# Reading a minibinder interface on a DUF3127 protein

A tryptophan lies on one of the strands of our target, a DUF3127 domain-containing protein from Prevotellaceae, offering both a broad aromatic face and a hydrogen-bond donor. The rest of the site mixes further rings with polar and charged side chains.

Target sequence: MEKRFFKVKALMEVKSGKSQNGNDWKTREVVLEADEKVMYPDVIVASLFGDAVDKFEFKENTTLWADFAFRAHEYQGRWFNDVRISNFGEDNRSF

Starting minibinder, 63 residues: SREYSEEERATYLGMAENALEEGLTVEEFRDFFPSSMAAYAELFDSNEAMRRFLREFVRELRQ

Here is the predicted structure of the unmutated complex.
């Protein structure tokens, strides 16, 4: 399968904590822009959870390939997208 | 009933528990949660409504 490539447009703050039940948690939102030569490339706001936060070492304005889990949920008649980065890796297209 | 990965579920559960423990306001909820969930803040009529939502969310995540 052909991979889709993105540029890191923004890295949001890493958030982490531990609840009273001892559940460690870590998350980060990132903004990815499709690395494609079009006037308005797709832009995706997507989340990383747990160990993926630490493994995501890409800096702003660097490129990567990424796959997503696209989900949605409803609350009081409104639907909200919930996009998670399900897999990612280095951009090796140049060589 | 859970549509979340294990890591997602653990994260959201921890975040929801922390939000209740710290007594977050609706404005703080908006800044704390990922964008998709933060958008729910537009639908809360009060901090109490937000807290009821969070308690139900925790209940669902623990199942």
């Amino acid at each position: 399968m052909e991979k889709r490539f993105f540029k890191v447009k923004a890295l949001m703050e890493v958030k982490s904590g531990k609840s009273q039940n001892g559940n460690d948690w870590k998350t980060r939102e990132v903004v990815l822009e499709a690395d494609e030569k079009v006037m308005y490339p797709d832009v995706i706001v997507a989340s990383l959870f747990g160990d993926a936060v630490d493994k995501f070492e890409f800096k702003e304005n660097t490129t990567l390939w990424a796959d997503f889990a696209f989900r949605a949920h409803e609350y009081q008649g409104r639907w909200f997208n919930d996009v998670r980065i399900s897999n990612f890796g280095e951009d090796n297209r140049s060589f | 009933s859970r549509e979340y990965s294990e890591e997602e579920r653990a994260t959201y559960l921890g975040m929801a528990e922390n939000a209740l423990e710290e007594g977050l306001t609706v404005e703080e909820f908006r800044d704390f949660f990922p964008s998709s969930m933060a958008a729910y803040a537009e639908l809360f009529d009060s901090n109490e409504a937000m807290r009821r939502f969070l308690r139900e969310f925790v209940r669902e995540l623990r199942q």

Every complex here is a computed model, and every outcome is a prediction drawn from such models, with nothing measured.

At the start, the binder's helix 1 lies across target W25, that tryptophan, and target F49. Helix 2 meets target K15, while helix 3 runs from target E29 toward Y75 and F80. Each trial makes substitutions in the binder and is compared with the incumbent, the best design so far.

## Helices 1 and 3 against the target's strands

Trial 1. What does E7→I/S36→N do to the starting design?

Prediction: The new design is expected to be a stronger binder, and it becomes the incumbent. On helix 1, E7 sits near the like charge of target D51, whereas isoleucine rests against target F49 and G50. On helix 3, asparagine turns a simple contact with target D82 into a hydrogen bond. Less repulsion, added nonpolar contact and the new bond could all contribute.

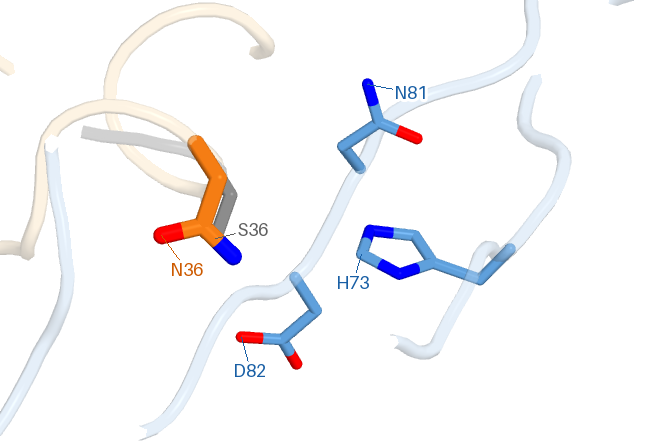
S36→N is shown with the old side chain gray, the new one orange, and target H73, N81 and D82 blue. Each close-up shows one of several predicted models, with close polar atoms joined by dashes; the discussion ignores those that don't recur across predictions.

Trial 2. How does helix 1 respond to E8→D/E17→R?

Prediction: The pair is predicted to be very damaging. The shorter D8 keeps the salt bridge to target R84, but R17 loses the hydrogen bond to the backbone of target Q20. Binder T11 also leaves target W25 and T27, suggesting that the helix sits less snugly.

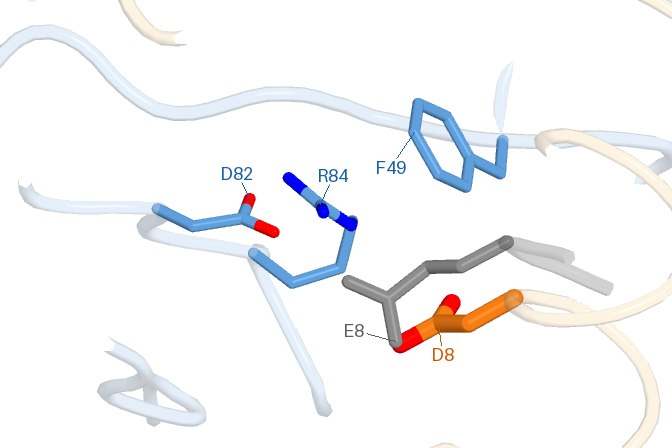
E8→D is shown with target F49, D82 and R84.

Trial 3. What follows from E8→K/Y40→F?

Prediction: This design is predicted to bind far worse. Lysine forms a salt bridge with target D82, but puts positive charge beside target R84, the glutamate's former partner. On helix 3, F40 preserves the ring contacts yet lacks the hydroxyl that bonds to target H73. Either change could be costly.

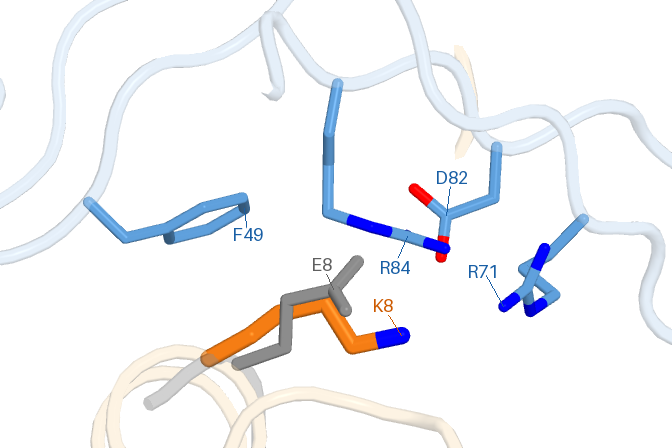
E8→K appears among target F49, R71, D82 and R84.

## The Q20 loop and the strands across the site

Trial 4. What should we expect of E17→T/D31→Q?

Prediction: We expect a much weaker binder. T17 has no lasting contact with the target, perhaps being too short to reach target Q20. On helix 2, position 31 loses its backbone hydrogen bond to target K15, and farther away binder Y40 parts from target H73.

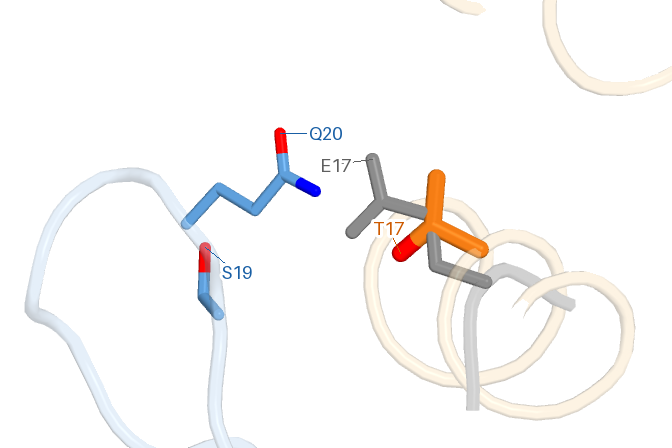
E17→T is drawn with target S19 and Q20.

Trial 5. How does E21→L/P34→A fare?

Prediction: It is predicted to bind worse. Leucine on helix 1 cannot make E21's side-chain hydrogen bond to target Q20. Alanine, in the loop before helix 3, settles against target E29, but removing proline may loosen that loop. Binder Y40 again loses target H73.

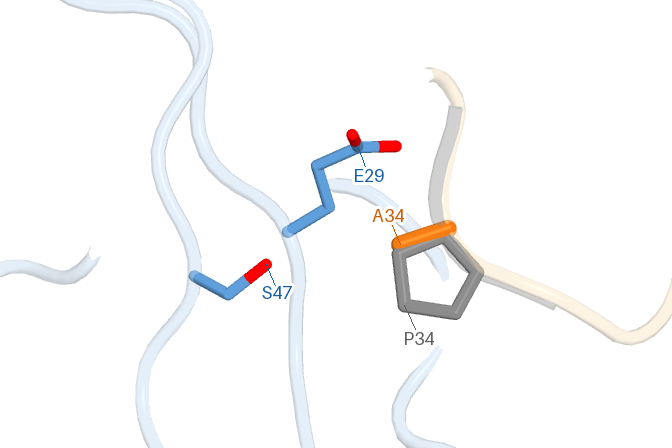
P34→A is shown with target E29 and S47.

Trial 6. What about E8→D/Y12→F, a turn apart on helix 1?

Prediction: These substitutions are predicted to be severely damaging. D8 still pairs with target R84, and F12 keeps target F49 while adding D82, so the local contacts do not explain the result. Elsewhere, binder T11 loses target T27 and binder Y40 loses target H73. Conservative substitutions may shift the fit at a distance.

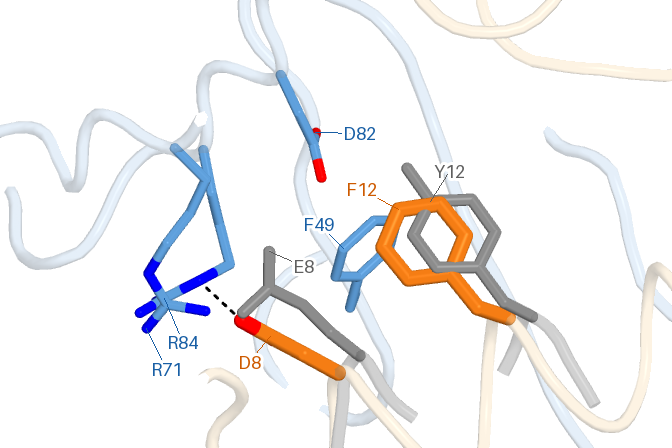
E8→D/Y12→F is drawn with target F49, R71, D82 and R84.

Trial 7. Where does E17→Q/Y40→I lead?

Prediction: The result is expected to be a weaker binder. Q17 only grazes target Q20, without the backbone hydrogen bond. I40 maintains contact with target Y75 and F80 but gives up H73, hinting that nonpolar bulk does only part of the tyrosine's job.

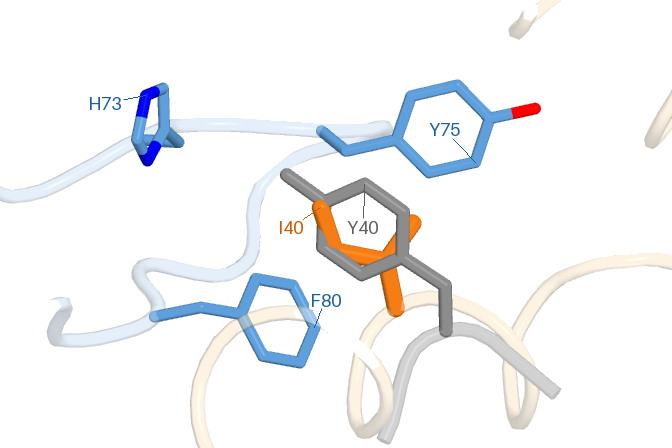
Y40→I appears with target H73, Y75 and F80.

## Helix 3 and its neighbours

Trial 8. What happens on helix 3 with N36→D/L43→A?

Prediction: The design is predicted to bind much worse. D36 finds the backbone of target V83, but replaces a hydrogen bond to target D82 with a close approach of like charges. A43 retains target Y75 and falls short of R78 and F80. Both repulsion and lost contact are plausible causes.

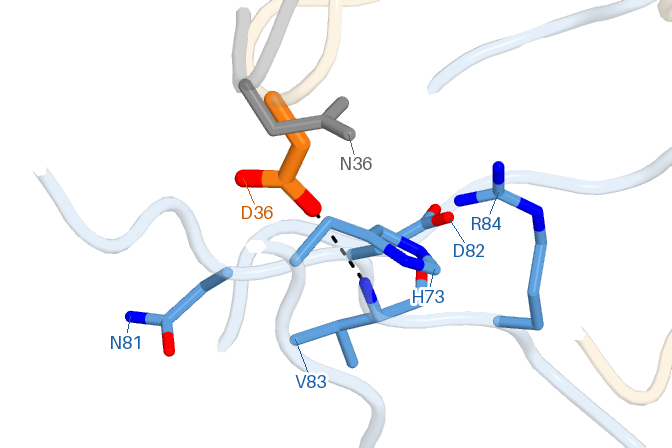
N36→D is shown with target H73, N81, D82, V83 and R84.

Trial 9. How would you judge F32→M/S35→A?

Prediction: The pair is predicted to be damaging. On helix 2, methionine keeps phenylalanine's contacts with target K15 and W25, though it has no flat ring. At the start of helix 3, A35 holds target E29 through its backbone alone. The missing serine hydroxyl is the most visible candidate for the loss.

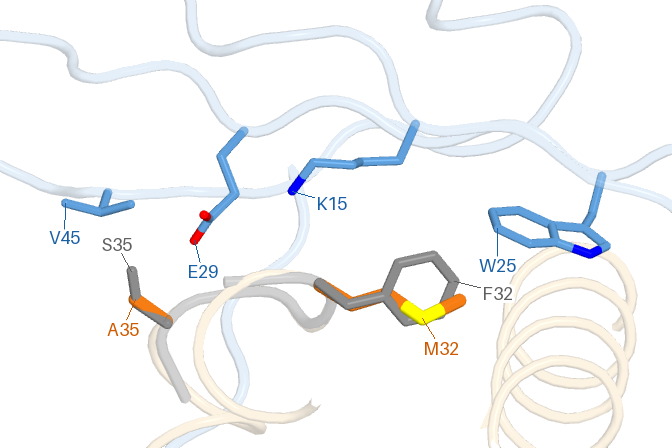
F32→M/S35→A is drawn with target K15, W25, E29 and V45.

Trial 10. And what of E8→K/S35→F?

Prediction: This is expected to be a far weaker binder. K8 again pairs with target D82 while facing the like charge of R84. F35, like alanine, cannot offer a side-chain hydrogen bond to target E29. Both lysine designs fare badly, which casts suspicion on the charge reversal without isolating it.

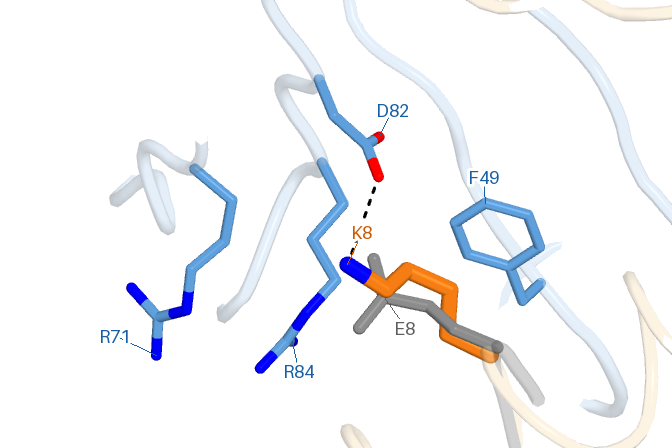
E8→K is shown with target F49, R71, D82 and R84.

Trial 11. What if acids become amides, in E17→Q/D31→N?

Prediction: The design is predicted to bind worse. Q17 keeps the bond to the backbone of target Q20 and also bonds to its side chain, while N31 keeps its backbone bond to target K15. These contacts leave the result unexplained. Losing negative charge near target K15 and K18 is one possibility.

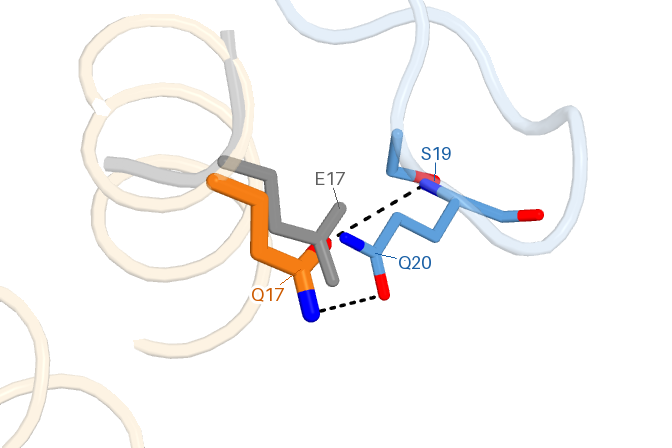
E17→Q appears with target S19 and Q20.

Trial 12. What comes of E3→N/L43→D?

Prediction: The pair is predicted to be advantageous, and it joins I7 and N36 in a new incumbent. On helix 3, leucine's contacts with target Y75, R78 and F80 give way to a salt bridge between aspartate and R78. In the N-terminal loop, position 3 loses its backbone hydrogen bond to target R71, while binder R2 gains a hydrogen bond to target H73. The new polar pairings may outweigh what is lost, though neither substitution can be credited alone.

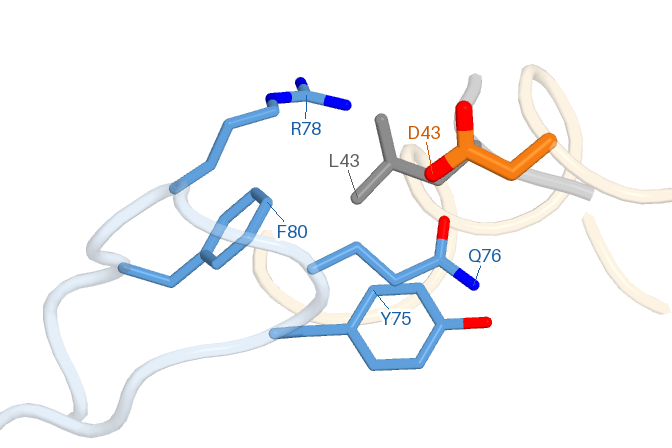
L43→D is drawn with target Y75, Q76, R78 and F80.

Trial 13. How does this incumbent take F32→Y/N36→D?

Prediction: The variant is predicted to bind far worse. Y32 scarcely reaches target K15 and W25, and binder N18 loses its hydrogen bonds to target K18 and W25, so the added hydroxyl may disturb this patch. D36 forfeits the bonds to target N81 and D82 and again sets acid beside acid.

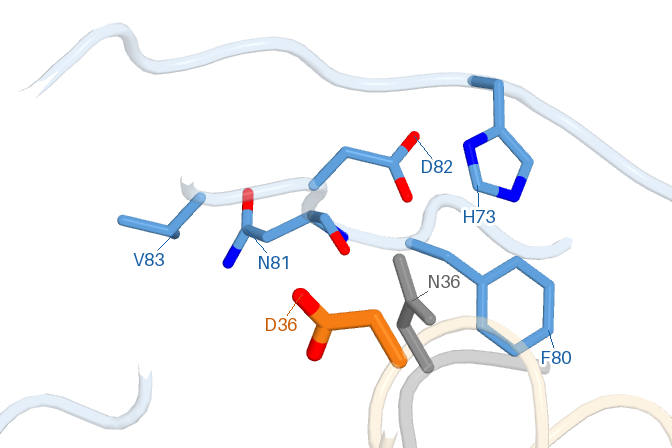
N36→D appears with target H73, F80, N81, D82 and V83.

## Helix 1 at the Q20 loop

Trial 14. What is the effect of E17→L/D31→E?

Prediction: It is predicted to be highly damaging. E31 preserves both the charge and the backbone bond to target K15. L17 loses its hold on target Q20 and finds no other partner, making it the likelier cause. Binder N36 also loses its hydrogen bond to target D82.

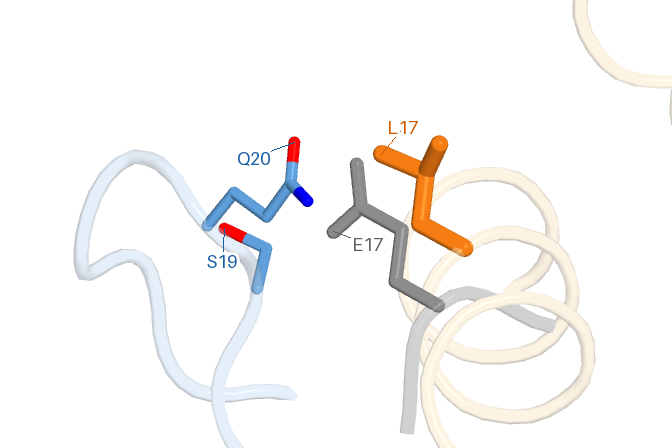
E17→L is shown with target S19 and Q20.

Trial 15. How does R2→M/E17→Q compare?

Prediction: It is expected to be a much weaker binder. Methionine in the N-terminal loop abandons arginine's hydrogen bond and contact with target H73. Q17 still touches target Q20 but no longer bonds to it, and binder R62 loses its bond there too. Separate parts of the interface appear to loosen together.

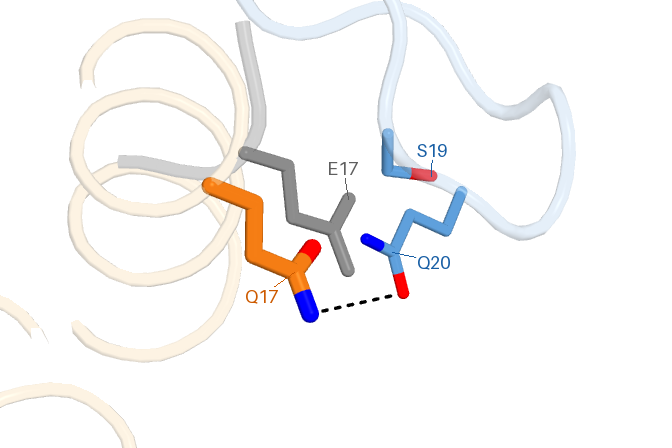
E17→Q is drawn with target S19 and Q20.

## The target's aromatic rings and nearby acids

Trial 16. What does N36→V/F53→M bring?

Prediction: The design is predicted to bind much worse. Valine lies against target F80, N81 and D82, but its side chain cannot reproduce asparagine's hydrogen bonds. On helix 4, M53 still meets target Y75. The contrast suggests that position 36 needs polar bonding more than nonpolar contact.

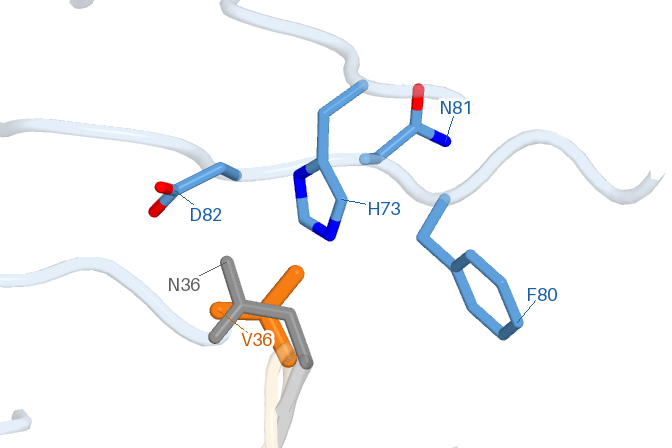
N36→V is shown with target H73, F80, N81 and D82.

Trial 17. What do the larger rings of Y40→W/F53→W do?

Prediction: They are predicted to be very damaging. W40 keeps a hydrogen bond to target H73 and contact with F80, but leaves Y75, which binder W53 still touches. Binder R2 loses its own bond to target H73. The extra bulk may fit poorly among the target's rings.

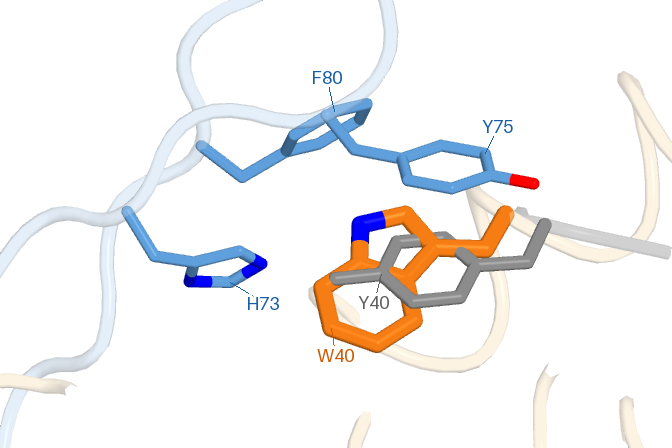
Y40→W appears with target H73, Y75 and F80.

Trial 18. What would you guess for I7→M/F44→Q?

Prediction: A far weaker binder is expected. M7 still rests on target F49, and loop position 44 only brushes target Y75 before and after, so the direct contacts explain little. The cost may be indirect, since binder N36 and Y40 lose their hydrogen bonds to target D82 and H73, respectively.

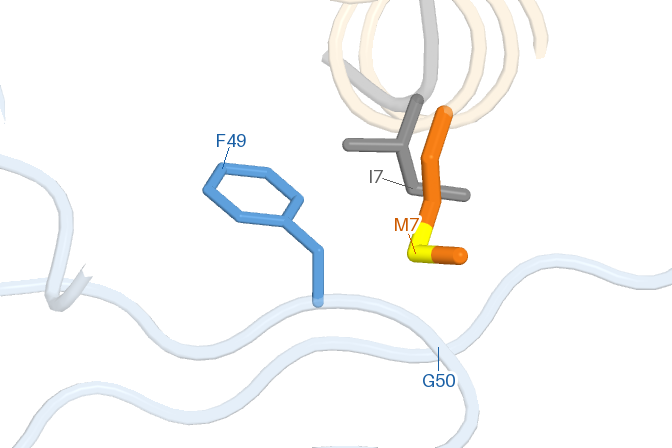
I7→M is drawn with target F49 and G50.

Trial 19. How does Y4→S/S35→R turn out?

Prediction: It is predicted to bind far worse. S4, in the N-terminal loop, gains a hydrogen bond to target R84, but binder R2 and Y40 lose theirs to target H73. Despite its opposite charge, R35 forms no salt bridge with target E29 and keeps only the backbone bond. Geometry may matter more than charge here.

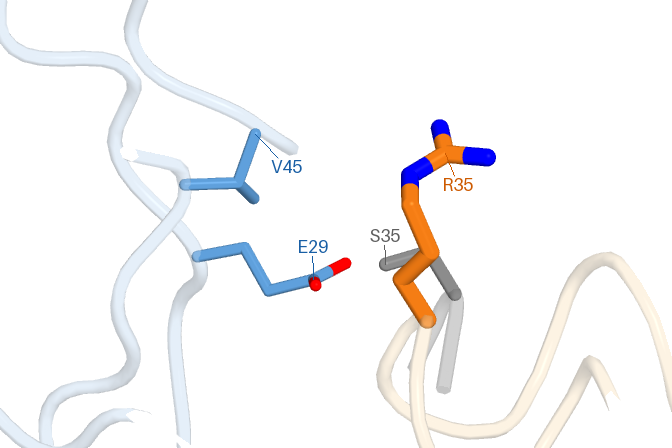
S35→R is shown with target E29 and V45.

## The whole interface

The best design is the incumbent from trial 12, carrying E3→N/E7→I/S36→N/L43→D. It is predicted to bind far better than the start, and its interface is modelled with confidence.

Final sequence: SRNYSEIERATYLGMAENALEEGLTVEEFRDFFPSNMAAYAEDFDSNEAMRRFLREFVRELRQ

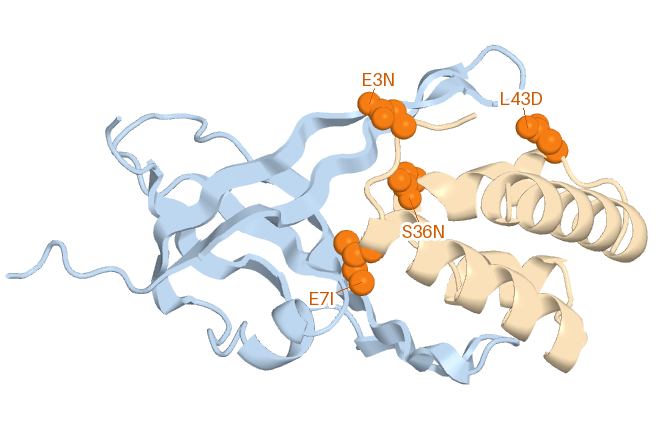
The final complex shows the target in pale blue and the binder in pale orange, with side chains that differ from the start as orange spheres.

What, then, does this target want? Substitutions always come in pairs here, so each preference is an inference. Along helix 1, the predictions favor isoleucine at 7 against target F49, glutamate at 8 paired with target R84, and glutamates at 17 and 21 bonded to target Q20. Binder T11, M15 and N18, all untested, join F32 in covering target W25.

Along helix 3, they favor a small hydroxyl at 35 for target E29, a neutral amide at 36 for target N81 and D82, tyrosine at 40 for target H73, Y75 and F80, and an acid at 43 for target R78. Arginine at binder position 2 adds a hold on target H73.

The predictions argue against acids at binder positions 7 and 36, where they face the target's own acids, and against shortening E8 or reversing its charge. They also disfavor removing the charge at 17 or the hydroxyl at 35, and enlarging the binder's rings at 32, 40 and 53.